Biochemist: The target is DHH42_05930, a UPF0102 protein from Eubacteriales, possibly just one domain of it. Its sequence is MRAEGIRGESLAEGYLKSKGYKIIGRNEKLMGIEVDLIATAPDGDVCFIEVKSRTTYSYGYALEAVTPAKIARYKRFINLYTQIHRLYDKTLRIDVIAVSGDDVEHIENVGG

The starting nanobody, numbered sequentially along its chain, is DVQLVESGGGVVQPGGSLRLSCVASGYLSSFRLIGWYRQAPGKEREKVAHILSSGTTGYADSAKGRFTISRDESKNTVYLQMNSLRPEDTAAYYCRAALRDRLRSYWGQGTLVTVSS

Predicted starting complex, target first:
Amino acid sequence: MRAEGIRGESLAEGYLKSKGYKIIGRNEKLMGIEVDLIATAPDGDVCFIEVKSRTTYSYGYALEAVTPAKIARYKRFINLYTQIHRLYDKTLRIDVIAVSGDDVEHIENVGG
Amino acid sequence: DVQLVESGGGVVQPGGSLRLSCVASGYLSSFRLIGWYRQAPGKEREKVAHILSSGTTGYADSAKGRFTISRDESKNTVYLQMNSLRPEDTAAYYCRAALRDRLRSYWGQGTLVTVSS
């Protein structure tokens, strides 16, 4: 695991905790698909979180690079994860956390 | 796209009752979960109740024993019967419907409930 990726995920996790999220998974892998963070939001949503570093690209460009293919991979992960963890009574979403230096932006619900 | 329209909000005294309605533009069978949420001023939005496509219901602790969620498929409507209302129940109430693909969900515009003497 790259040191910058570890730092970015640590910053994202700290941000989420400060906003009342509860981290329930880190670097979870199912069917060859890896999700960086999984957390329960204060409203009860289960969030599947992609952490992006923006050291090379503009802030908006990094967000726009979340492709339909990536969303489709997340959907497959979520379908199985939901069955394993019996999350049938929860609403689910995909979020992006963009990290640039020490700055953190949380973009909610990019999957739908 | 799906549209959800809430109604039935209003001003009631403590101990009173209200019935909220959420009318969906699509068939209720298209959703795996329909829920009621609320947000009081200055607070985070919280789930109040849900009903699954199976008919199974669930409630937040704050709603148990006082609120009942139900559905009428012939009217494409989900209800929240709220009894024994308290000032703490004052909030905007939102209907939310989640599609079977597990990610797509839709919110209504909300209906305001005010409980005051």
């Amino acid at each position: 695991m790259r040191a910058e990726g570890i730092r970015g995920e640590s910053l994202a996790e700290g941000y989420l905790k400060s906003k009342g999220y509860k981290i329930i998974g880190r670097n979870e892998k199912l069917m060859g698909i890896e999700v960086d963070l999984i957390a329960t939001a204060p409203d009860g949503d289960v969030c599947f979180i992609e952490v992006k570093s923006r050291t090379t690209y503009s802030y908006g460009y990094a967000l726009e690079a979340v492709t339909p293919a990536k969303i489709a991979r997340y959907k497959r992960f979520i379908n199985l994860y939901t069955q394993i963890h019996r999350l049938y009574d929860k609403t689910l979403r995909i979020d992006v956390i963009a990290v640039s230096g020490d700055d953190v932006e949380h973009i909610e619900n990019v999957g739908g | 796209d799906v549209q959800l329209v809430e109604s039935g909000g209003g001003v009631v005294q403590p101990g009173g009752s209200l019935r909220l309605s959420c009318v969906a533009s699509g068939y209720l069978s298209s959703f795996r979960l329909i829920g009621w949420y609320r947000q009081a001023p200055g607070k985070e939005r919280e789930k109040v109740a849900h009903i699954l496509s199976s008919g199974t219901t669930g409630y937040a602790d704050s709603a148990k024993g006082r609120f009942t969620i139900s559905r009428d498929e012939s009217k494409n409507t989900v209800y929240l019967q709220m009894n024994s209302l308290r000032p703490e129940d004052t909030a905007a109430y939102y209907c939310r419907a989640a599609l079977r693909d597990r990610l797509r969900s839709y919110w209504g515009q909300g209906t305001l409930v005010t409980v005051s003497s």

Where does it sit?

Structural biologist: Against the target's loop from L87 to T91, the adjoining strand, a helix bearing K75 and I78, and the C-terminus. Nanobody R96 forms a salt bridge with target D45 and a hydrogen bond with T91. All structures and outcomes here are computed, not measured.

Biochemist: Round one mutates the nanobody's CDR2 with L52E. What happens?

Structural biologist: The predicted effect is positive. Leucine only grazes target Y88 and D89, whereas glutamate rests against Y88, which may help. Nanobody L33 also gains target K90, while framework E44 loses target P42. This becomes the parent, the design that further mutations build on.

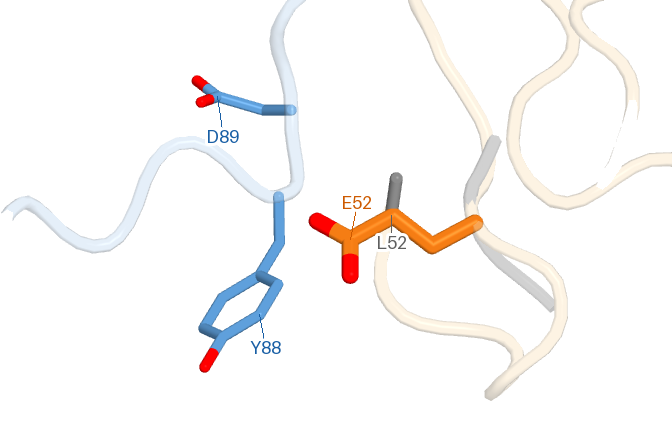
L52E near target Y88 and D89, with the old side chain gray, the new one orange and target residues blue. Throughout, dashed lines are the polar contacts of just the one model drawn; the text counts only contacts that most of the models share.

Biochemist: What about L33I in CDR1 with L103F in CDR3?

Structural biologist: The pair scores far below the parent. L33 lay against target D89 and K90, and L103 against K75, I78, L92 and I94. The variant has no reliable placement, and neither mutation can be singled out.

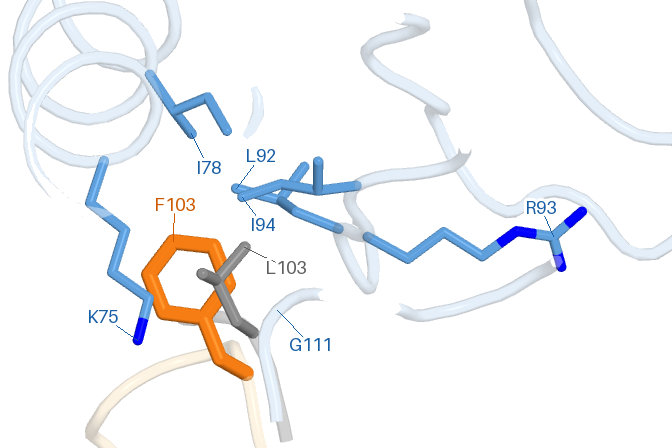
L103F with target K75, I78, L92 and I94.

Biochemist: And S105M, in CDR3?

Structural biologist: It is predicted to be strongly deleterious. Serine just brushes target T91, and with methionine the complex becomes uncertain, so the contacts offer no explanation.

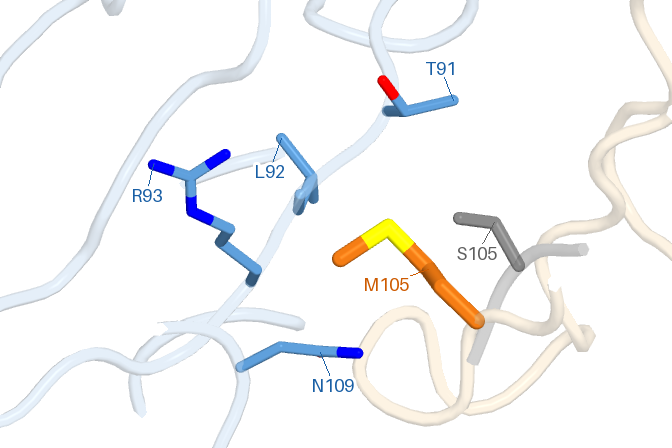
S105M with target T91, R93 and N109.

Biochemist: Suppose S105M comes with F31D in CDR1 and the reversion E52L?

Structural biologist: That combination scores above the parent and replaces it. M105 lies across target T91, R93 and N109, L52 trades Y88 for D89, and position 31 has no lasting contact either way.

Elsewhere, nanobody A98 meets target T91, and R100 leans on Y88 and hydrogen-bonds to the L87 backbone. Nanobody R32 and K47 lose their bonds to the backbone of K90 and D89, respectively, and L33 loosens from D89. Methionine's effect seems to depend on its companions, and no single mutation earns the credit.

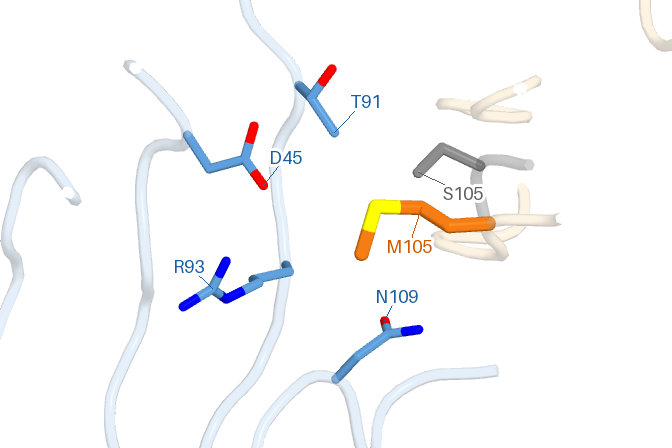
S105M with target D45, T91, R93 and N109.

Biochemist: How does L33M fare?

Structural biologist: It is expected to be a weaker binder. Leucine now only skims target D89, K90 and T91, while methionine settles against D89 and K90. Closer contact doesn't explain the decline, though ordering a flexible side chain may carry a cost.

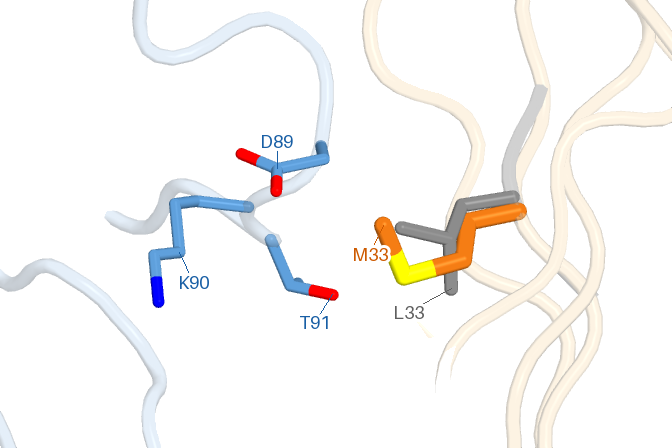
L33M with target D89, K90 and T91.

Biochemist: What do L33D, L52R and R100H do together?

Structural biologist: Their predicted effect is strongly negative, and no dependable pose emerges. In the parent, R100 in CDR3 bonds to the backbone of target L87 and K90, which the shorter histidine may not reach. The others introduce charges near target D89, so the cause is unresolved.

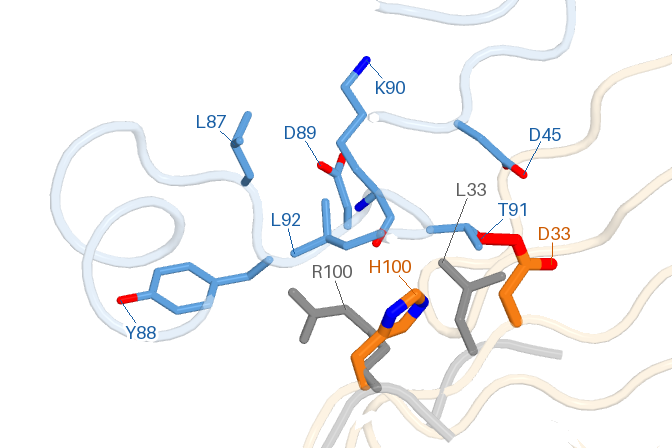
R100H and L33D with the target's L87 to L92 segment.

Biochemist: And R100N by itself?

Structural biologist: It scores far below the parent and cannot be placed reliably. Asparagine can donate hydrogen bonds, but probably lacks the length to reach that backbone while resting on target Y88.

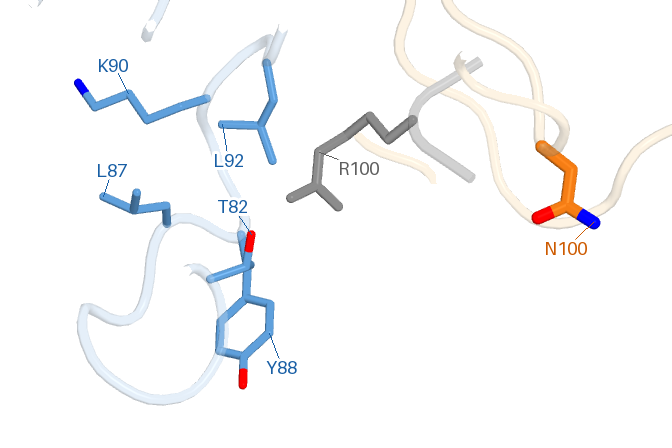
R100N laid onto the parent's pose, with target L87, Y88 and K90.

Biochemist: What does L103F do on this parent?

Structural biologist: It is predicted to be beneficial, and is carried forward. Leucine touched target K75, L92 and I94. Phenylalanine keeps K75 and L92 and exchanges I94 for I78, while its backbone hydrogen-bonds to N109 and the G112 backbone. The broad ring plausibly suits this largely hydrophobic patch, even though nanobody K47 now approaches the like-charged target K90.

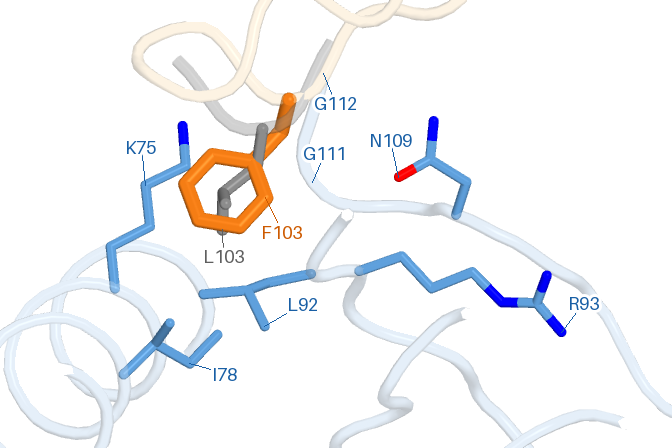
L103F with target K75, I78, L92, N109 and G112.

Biochemist: Take H50I in CDR2 with M105L.

Structural biologist: That variant is expected to be a much weaker binder, with no trustworthy pose. H50 scarcely reached target D89, and M105 covered T91 and R93. Branched leucine may fit that surface poorly, but H50I could equally be responsible.

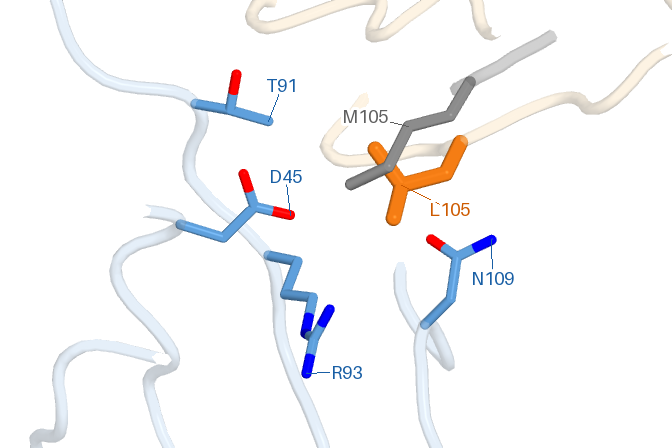
M105L with target T91, R93 and N109.

Biochemist: How about L33F, L52E and F103G?

Structural biologist: They score far below the parent, leaving the placement uncertain. Glycine removes the ring from target K75, I78 and L92, a plausible cost. However, the other mutations add bulk by target K90 and negative charge by D89.

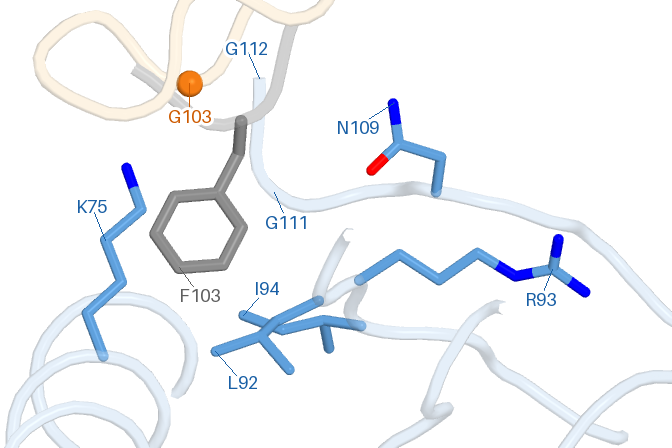
F103G laid onto the parent's pose, with target K75, L92 and I94.

Biochemist: And L33Y, L52G and R100Q?

Structural biologist: The set is predicted to be highly deleterious, and yields no convincing complex. Tyrosine enlarges the side chain at target K90, glycine removes the one at D89, and glutamine lacks arginine's charge and reach. Their effects can't be separated.

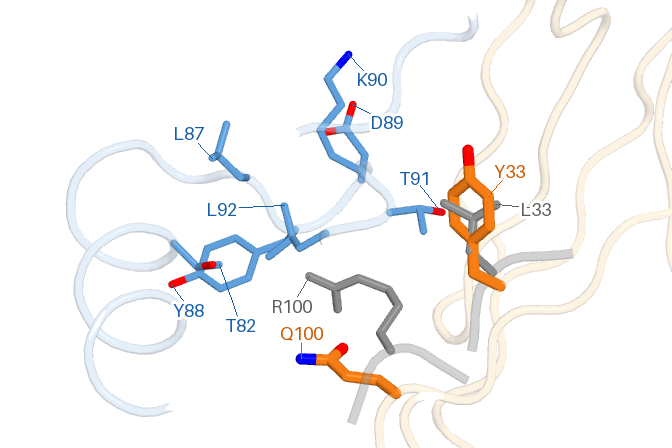
R100Q and L33Y laid onto the parent's pose, with target L87 to T91.

Biochemist: What does R100P give?

Structural biologist: A strongly negative predicted effect, with the pose unsettled. Proline cannot donate arginine's hydrogen bonds to target L87 and K90, and may also distort CDR3.

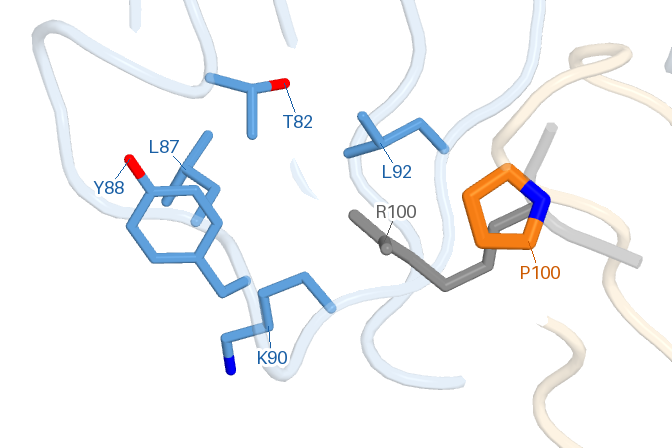
R100P with target L87, Y88 and K90.

Biochemist: And R100D?

Structural biologist: It also scores far below the parent, without a credible pose. Aspartate is short and negative, a poor partner for backbone carbonyl oxygens. The substitutions here all suggest a need for a long, positively charged donor.

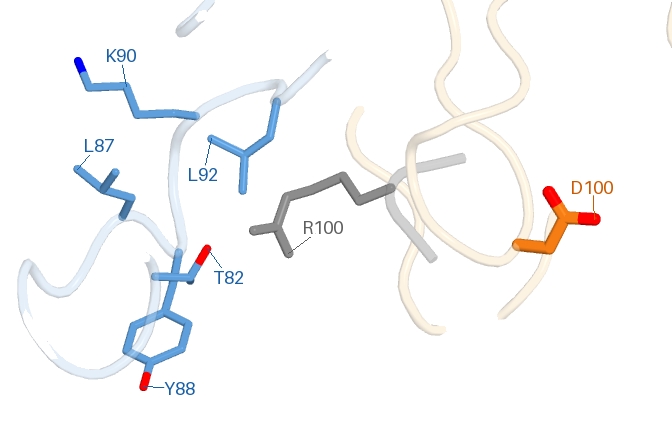
R100D laid onto the parent's pose, with target L87, Y88 and K90.

Biochemist: What happens with H50W?

Structural biologist: A much weaker binder is expected, and its position is uncertain. Histidine makes only glancing contact with target D89, so that contact explains little. Tryptophan may disturb the nanobody's own packing.

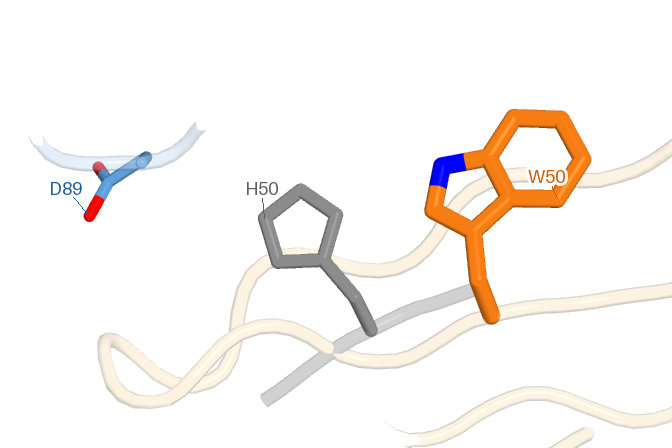
H50W with target D89.

Biochemist: And H50R?

Structural biologist: It is predicted to be strongly deleterious. Arginine could in principle pair with target D89, yet no reliable complex appears. Histidine's compact, flat shape may matter more than an opposite charge.

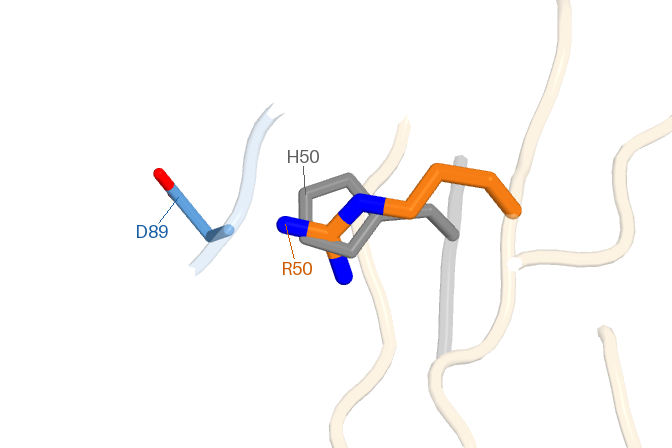
H50R with target D89.

Biochemist: What about R32W with L33I, both in CDR1?

Structural biologist: The predicted effect is positive, and both are kept. Position 32 has no persistent target contact before or after. Isoleucine retains leucine's contact with target K90 and adds D89, and nanobody K47 no longer sits close to K90. Better fit or less repulsion may contribute, but neither mutation is isolated.

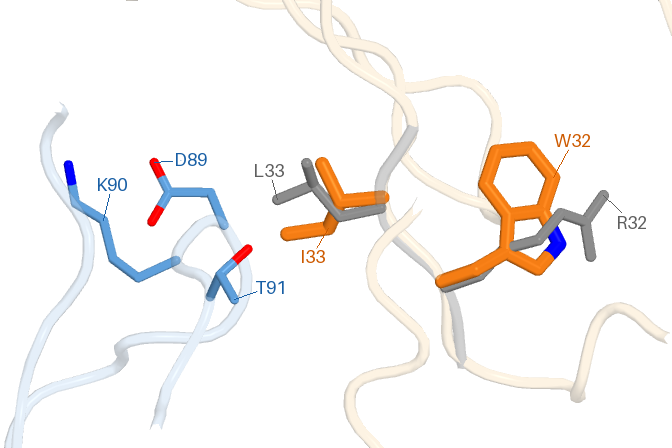
L33I and R32W with target D89, K90 and T91.

Biochemist: Which design comes out best overall?

Structural biologist: That one, which carries F31D, R32W, L33I, L103F and S105M. It scores far above the start, with a confidently predicted interface. It includes L33I and L103F, the pair that scored poorly in round two, so the surrounding sequence appears to matter. Its sequence is DVQLVESGGGVVQPGGSLRLSCVASGYLSSDWIIGWYRQAPGKEREKVAHILSSGTTGYADSAKGRFTISRDESKNTVYLQMNSLRPEDTAAYYCRAALRDRFRMYWGQGTLVTVSS

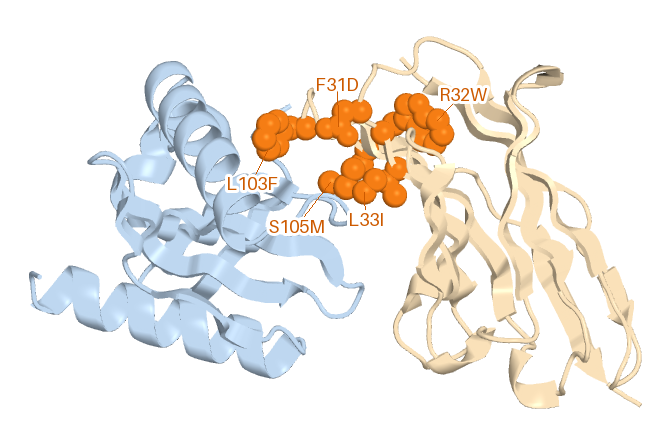
The whole final complex, with the target pale blue, the nanobody pale orange and side chains that differ from the start as orange spheres.

Biochemist: So what does this target want from a binder?

Structural biologist: The predictions favor an interface led by CDR3. R96 pairs with target D45 and bonds to T91, and R100 reaches the backbone of L87 and K90 while resting on Y88. An aromatic ring at 103 covers K75, I78 and L92, and methionine at 105, in the right company, spans T91, R93 and N109. A98 and R104, never varied, touch T91 and G112.

Beside target D89 and K90, the favored design has branched aliphatic side chains at 33 and 52, although glutamate at 52 helped in the starting context. The predictions argue against replacing R100, putting tryptophan or arginine at 50, or using methionine at 33, and against assuming that an opposite charge or an extra contact will be beneficial.